Q: The target is pyridoxamine 5'-phosphate oxidase from Microlunatus endophyticus: MIRGYRPLSAVLSIVGVMPLSIHEREQFLAEPIWYDYEPGGVAWVLSRPESRKAKLISEAGRFTLLVRRATPTTRYVSIEGPVIDFGPSTEDEVRRMARRYLPRDAVEPYVDFARREHRIRMRPEHWLSSDLG

The starting binder is a nanobody: QVQLQESGGGLVQPGGSLRLSCAASGSISSRNVMGWYRQTPGNQRELVATITSEGATRYADSLKGRFTISRENAENTVYLQMNSLKPEDTAIYYCKYIAFSGRTGSVSYWGQGTQVTVSS

A model of the two together, with the target as the first chain:
Amino acid sequence: MIRGYRPLSAVLSIVGVMPLSIHEREQFLAEPIWYDYEPGGVAWVLSRPESRKAKLISEAGRFTLLVRRATPTTRYVSIEGPVIDFGPSTEDEVRRMARRYLPRDAVEPYVDFARREHRIRMRPEHWLSSDLG
Amino acid sequence: QVQLQESGGGLVQPGGSLRLSCAASGSISSRNVMGWYRQTPGNQRELVATITSEGATRYADSLKGRFTISRENAENTVYLQMNSLKPEDTAIYYCKYIAFSGRTGSVSYWGQGTQVTVSS
Repeated sequence: MIRGYRPLSAVLSIVGVMPLSIHEREQFLAEPIWYDYEPGGVAWVLSRPESRKAKLISEAGRFTLLVRRATPTTRYVSIEGPVIDFGPSTEDEVRRMARRYLPRDAVEPYVDFARREHRIRMRPEHWLSSDLG
Repeated sequence: QVQLQESGGGLVQPGGSLRLSCAASGSISSRNVMGWYRQTPGNQRELVATITSEGATRYADSLKGRFTISRENAENTVYLQMNSLKPEDTAIYYCKYIAFSGRTGSVSYWGQGTQVTVSS
């Protein structure tokens, strides 16, 4: 492989309202996250269902992934769309994501660690790309 | 920056028992897996057992039932109880710590190893 690398994490971005108290507020979250694509252009991520990001995604029903490619040139692609599936992951799904981001010897330890992750699938509806050179 | 200190190895007769300990110190992540691997001369390190920060365990198939891994999260320490030891269990036992990060993937650390020798 001429340019062996692991994909950079995406930046997850969500704006939603969380009914946490009588003082409900619009919530914004931006954080790094691992992502992958399935055939047909569906993007997907993993998250614990009790996490803040999973709660916001559930409430909003949509999210944005900002994907950055550093080589051969820096390029950003923003994809946004509705959640089309949100449920318990399988070991194979966790393993596939782990292989994308982790060295071989860390994959099975990660599968064991991440047993309670949920798979969240999104169909991109909006795209924005730029090339920063 | 994680340092691992192994202890508990030594010489034991067949059928005997040993308990290995590995204490992790430094910048300990809540998202980690700790475990034990062993190595005999001329061979690659092989899995013995792992335990996640939430308590999920995995064992090499041939060792399940004789070895038990456990951990004490308050002390960031993992233990390997080895019972019914056989000469083929003779090896250097290494502790491994893996932390996972959404930004960087994983960071791994190895201990220096502790010798276990099973001989009559």

How does it sit?

A: All structures and binding outcomes here are computed predictions, with no assay behind them. Numbering runs sequentially along each chain, without an antibody scheme.

The nanobody lies against a target helix. Its V33 and I98 rest on target P109, its R31 and T52 on F113, and its F100 among L102, P109, Y110 and F113. Binder R58 forms salt bridges with target E108 and D112, K96 with D105, and E54 with R48 and R116. The backbone of binder G102 hydrogen-bonds to target S9 and W34. This design is the first reference.

Q: What do F100Q and G105S do together in CDR3?

A: They are predicted to weaken binding sharply, and the mutant has no reliable pose. Binder F100 fills a hydrophobic patch, while G105 only skims target W34, Y101 and L102. Polar glutamine may suit that patch poorly, but the two mutations cannot be separated.

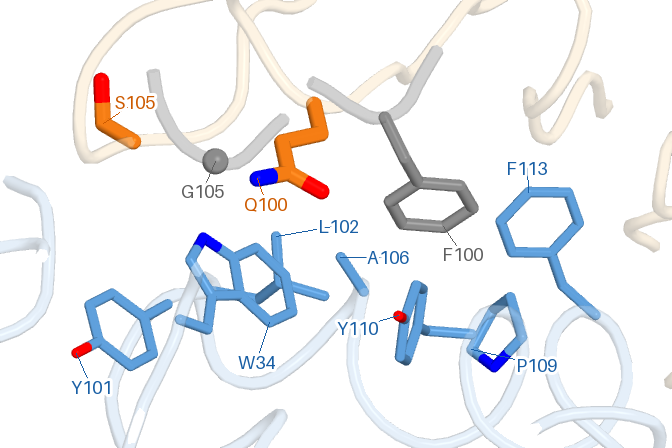
F100Q and G105S near target W34, L102, P109, Y110 and F113, with old side chains gray, new ones orange and target residues blue. In every panel, a dashed line is a polar contact in that particular model; the text goes by what most predictions agree on, which may be fewer bonds.

Q: And V33A, in CDR1?

A: Predicted binding is essentially unchanged, so the reference stays. Alanine only grazes target P109, where valine rests against it, but binder E54 gains contact with target F113 and A56 with D112, perhaps compensating.

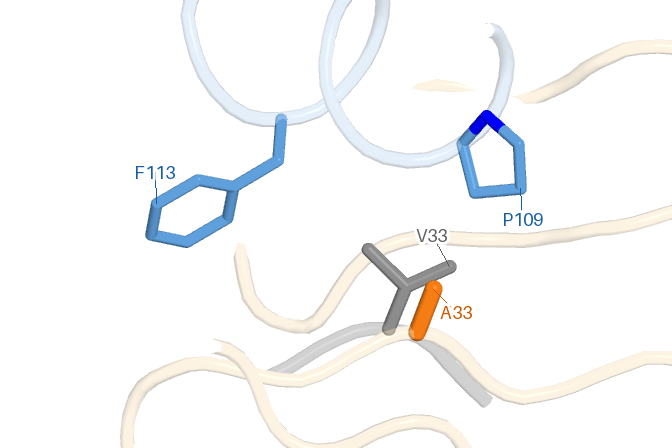
V33A beside target P109 and F113.

Q: What about I98R in CDR3?

A: It is predicted to diminish binding greatly. Isoleucine lies against target P109, and with arginine no dependable pose emerges. A long, charged side chain probably fits badly on this nonpolar spot.

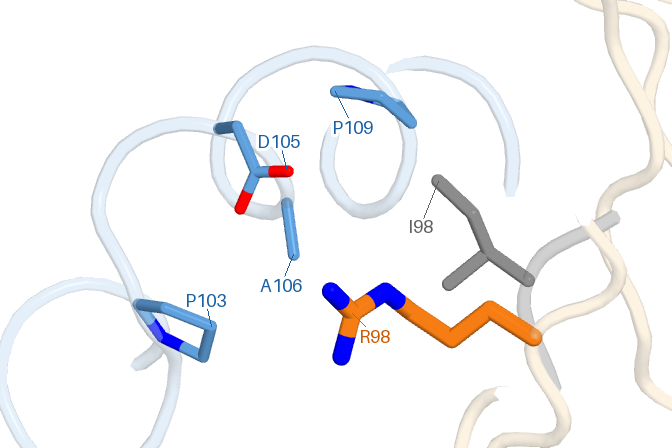
I98R with target P103, D105, A106 and P109.

Q: How do S101D and G102P fare in the same loop?

A: The pair is predicted to strengthen binding and becomes the reference. Binder residue 101 brushes target W34 as either serine or aspartate. Proline keeps the backbone hydrogen bonds to target S9 and W34 and adds contact with P32. It may also stiffen the loop, though neither mutation is seen alone.

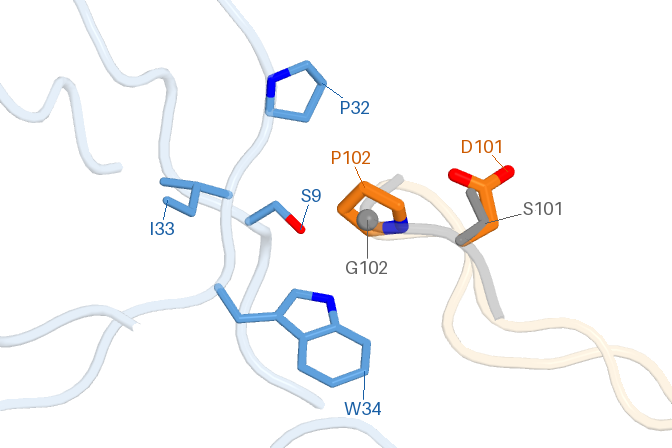
S101D and G102P near target S9, P32, I33 and W34.

Q: What happens with T52G and R58Y in CDR2, plus F100M?

A: This mutant is predicted to weaken binding severely and cannot be placed with confidence. It removes the threonine lying on target D112 and F113, the arginine pairing with E108 and D112, and the ring in the hydrophobic patch. Any of these could matter.

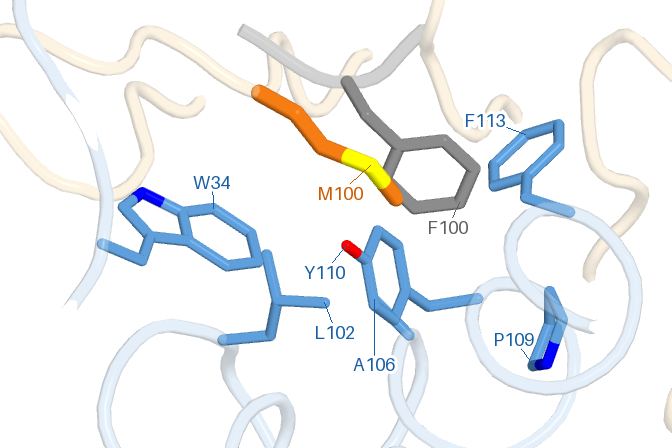
F100M amid target W34, L102, A106, P109, Y110 and F113.

Q: And T50K in CDR2?

A: It is predicted to diminish binding steeply, leaving the pose uncertain. Threonine makes only glancing contact with target D112, so lost contacts explain little. Lysine might seem a partner for that acid, but there may be no room for it.

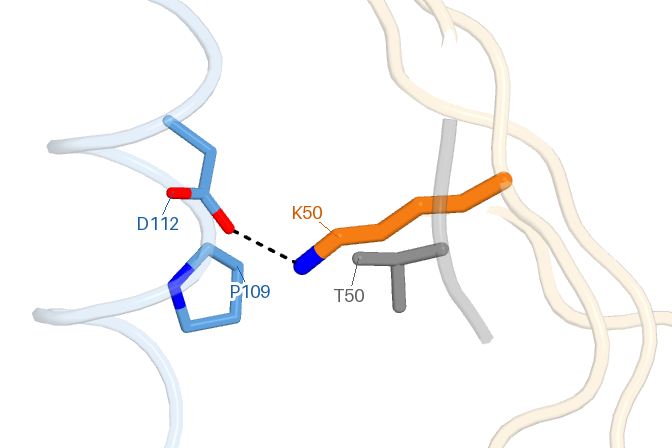
T50K near target P109 and D112.

Q: What does F100I do?

A: It is predicted to weaken binding. Isoleucine keeps target L102 and Y110 and reaches W34, but loses P109 and F113. Binder I98 also leaves P109, and E54 loses its salt bridge to target R116. New contacts, including a hydrogen bond from binder Y37 to target D105, apparently fall short. The shorter, branched side chain seems to cover the patch less well.

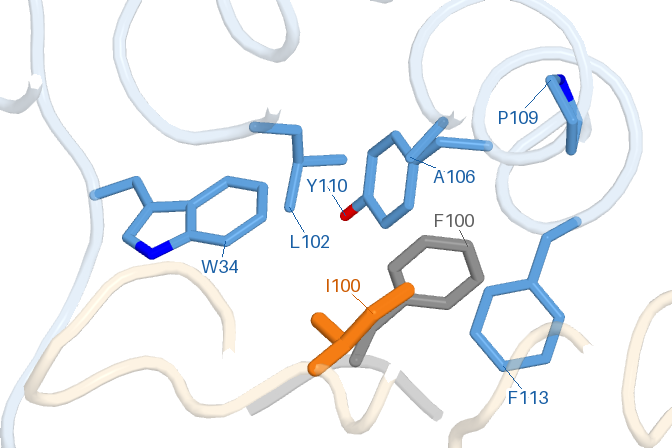
F100I among target W34, L102, A106, P109, Y110 and F113.

Q: How about R58N?

A: The mutation is predicted to diminish binding heavily. Arginine bridges to target E108 and D112, whereas asparagine holds no lasting contact, and binder I98 and F100 slip off target P109. Although arginine sits near the like charge of target R115, its salt bridges appear to anchor the interface.

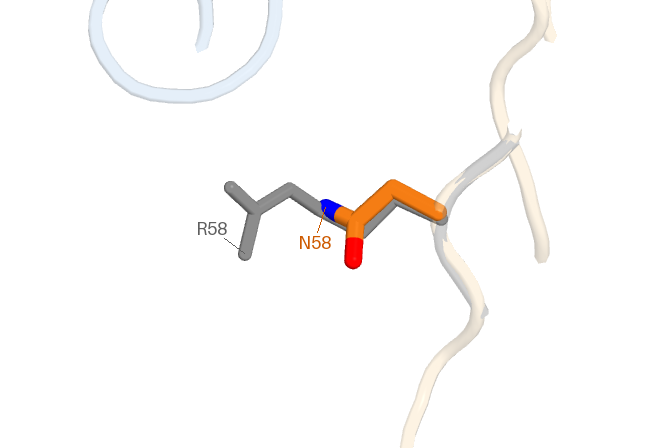
R58N, with the old binder laid onto the new pose and no target residue close enough to draw.

Q: And D101I in CDR3?

A: It is predicted to weaken binding, so aspartate stays. A faint touch on target W34 disappears, which hardly accounts for the result.

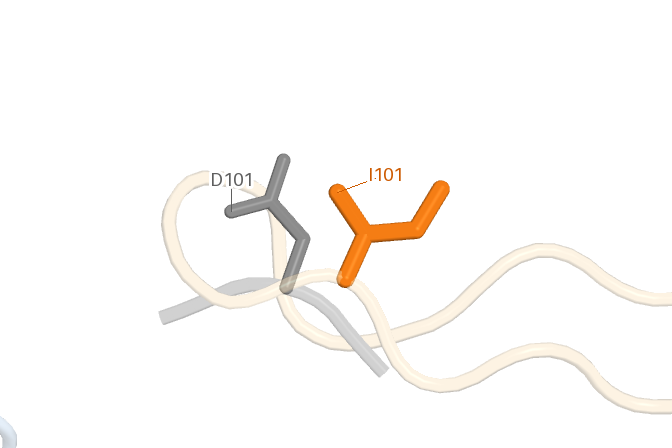
D101I, with no target residue near enough to show.

Q: What comes of F100L with P102L?

A: Together they are predicted to diminish binding drastically, and no trustworthy pose remains. They replace both the ring in the hydrophobic patch and the proline beside target S9, P32 and W34. Disturbing two neighboring footholds at once may be too much for CDR3.

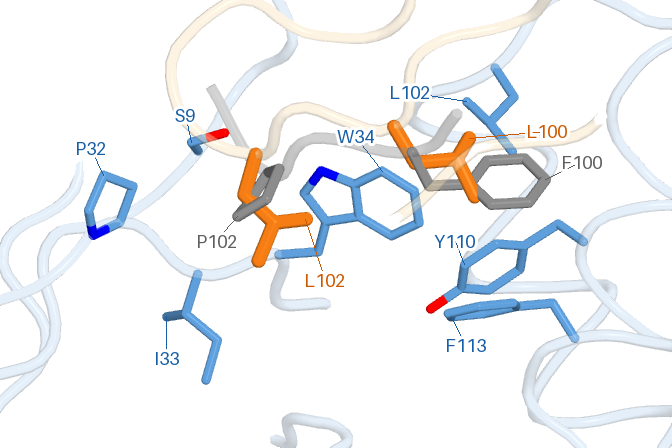
F100L and P102L with target S9, P32, I33, W34, L102, Y110 and F113.

Q: What about S30N in CDR1?

A: It is predicted to boost binding and is carried forward. Serine and asparagine both just graze target F113, so the contacts offer no explanation.

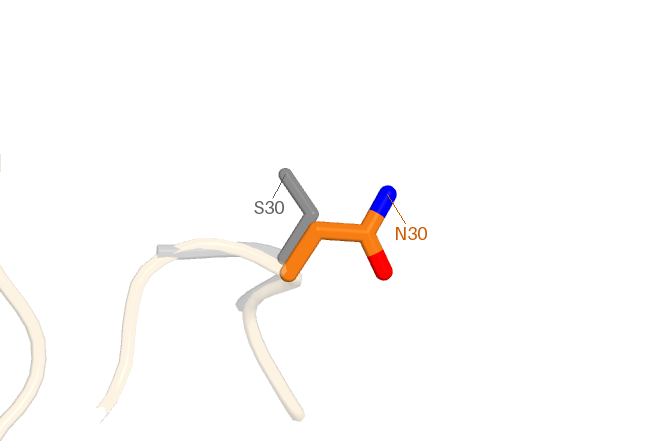
S30N, with no target residue within drawing range.

Q: How do E54R in CDR2 and A99S and V107A in CDR3 turn out?

A: They are predicted to strengthen binding, making this mutant the reference. Glutamate's salt bridges to target R48 and R116 go. Arginine instead pairs with E117, hydrogen-bonds to the backbone of F113, and lies against F113 and R48, despite the latter's like charge. Binder S99 brushes target L102, and residue 107 still has no stable contact.

The pose also shifts. Binder R31 gains a salt bridge to target E117, Y37 hydrogen-bonds to D105, and T52 moves from D112 to P109. Binder I98 leaves P109, and P102 loses its hydrogen bond to W34. The pairing with E117 is a plausible contributor, but the credit belongs to the set.

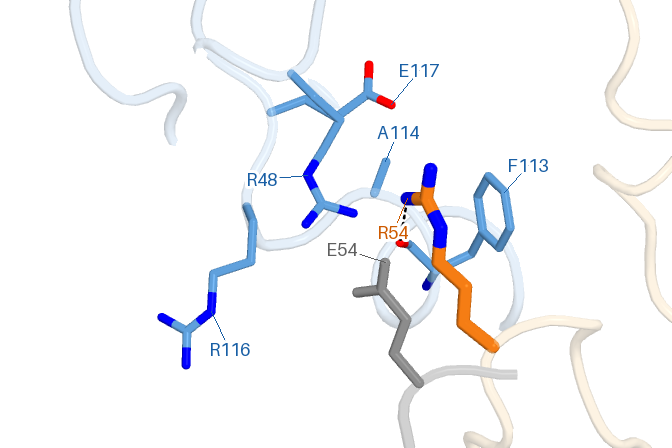
E54R with target R48, F113, A114, R116 and E117.

Q: What of R31M and V33G in CDR1, with R54Y?

A: This combination is predicted to diminish binding. Methionine and tyrosine keep contact with target F113, and tyrosine hydrogen-bonds to R48, but neither can form a salt bridge with E117. Glycine gives up target P109, as do binder T52 and R58, and Y37 loses its bond to D105. Lost charge pairing and lost packing may both contribute.

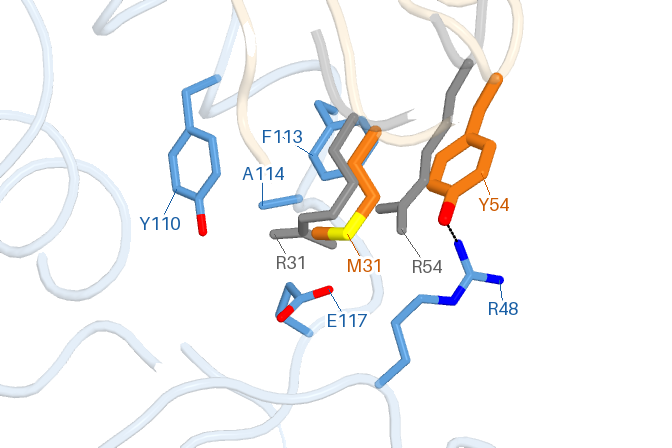
R31M and R54Y near target R48, Y110, F113, A114 and E117.

Q: And I98V with F100L?

A: Predicted binding holds about level, and the reference stands. Valine keeps target P103 but drops A106, while leucine keeps L102, Y110 and F113 but drops P109. So an aromatic ring is not essential at binder position 100 in this setting. Unlike the earlier isoleucine, leucine still reaches F113, which may help.

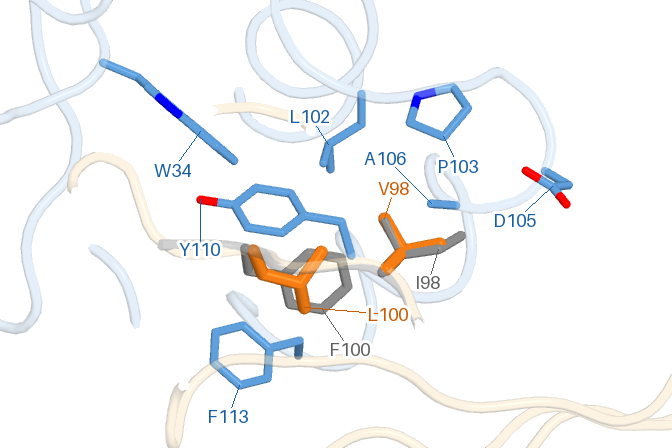
I98V and F100L with target W34, L102, P103, D105, A106, Y110 and F113.

Q: What does P102L do alone?

A: It is predicted to weaken binding. Leucine keeps the backbone bond to target S9, restores the one to W34 and still meets P32 and W34, but loses I33. Binder R31 parts from target E117, and Y37 from D105. Proline may hold the loop in a shape that supports those distant contacts.

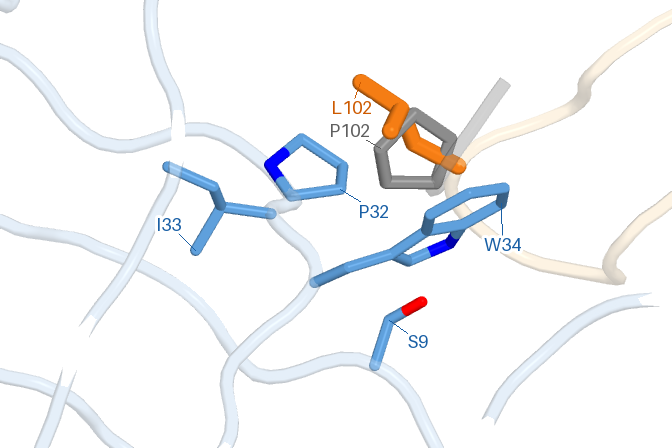
P102L beside target S9, P32, I33 and W34.

Q: How about D101V and S106I in CDR3?

A: Binding is predicted to stay much the same, so neither is kept. Valine loses the light touch on target W34. Isoleucine trades serine's hydrogen bonds to target R6 and the Y101 backbone for packing against R6, L102 and P103. The backbone bond to target S9 passes from binder P102 to R103, and F100 leaves target P109. Gains and losses may cancel.

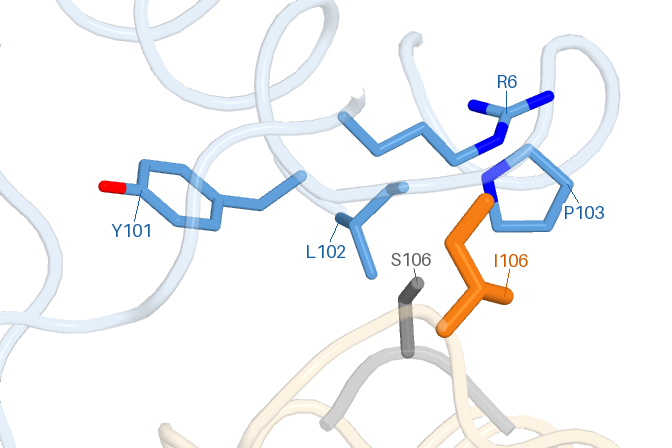
S106I with target R6, Y101, L102 and P103.

Q: Which design comes out best overall?

A: The one carrying S30N, E54R, A99S, S101D, G102P and V107A. It is predicted to bind far more strongly than the start, with a confidently modelled interface.

Its sequence is: QVQLQESGGGLVQPGGSLRLSCAASGSISNRNVMGWYRQTPGNQRELVATITSRGATRYADSLKGRFTISRENAENTVYLQMNSLKPEDTAIYYCKYISFDPRTGSASYWGQGTQVTVSS

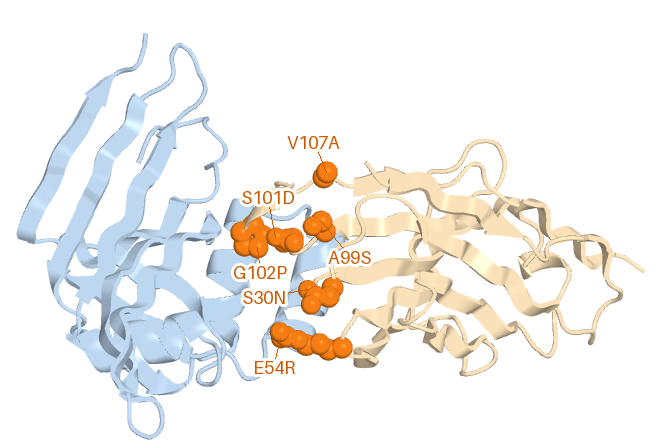
The final complex, with the target pale blue, the binder pale orange and side chains that differ from the start as orange spheres.

Q: What does this target want from a binder?

A: The predictions favor a hydrophobic center bordered by charge pairs. Binder position 100 needs a large nonpolar side chain against target L102, Y110 and F113: phenylalanine, or leucine in at least one setting. Position 98 suits isoleucine or, alongside that leucine, valine, and position 33 tolerates alanine.

Around these, they favor binder R58 facing target E108 and D112, and arginines at 31 and 54 facing E117, with K96 and Y37 meeting D105 in the best design. Proline is preferred at binder 102, beside target P32, I33 and W34. Binder N30 and D101 are favored too, for reasons the contacts leave unclear.

The predictions argue against long, charged side chains at binder 50 and 98, isoleucine at 100 or 101, leucine at 102, and giving up the arginine at 58.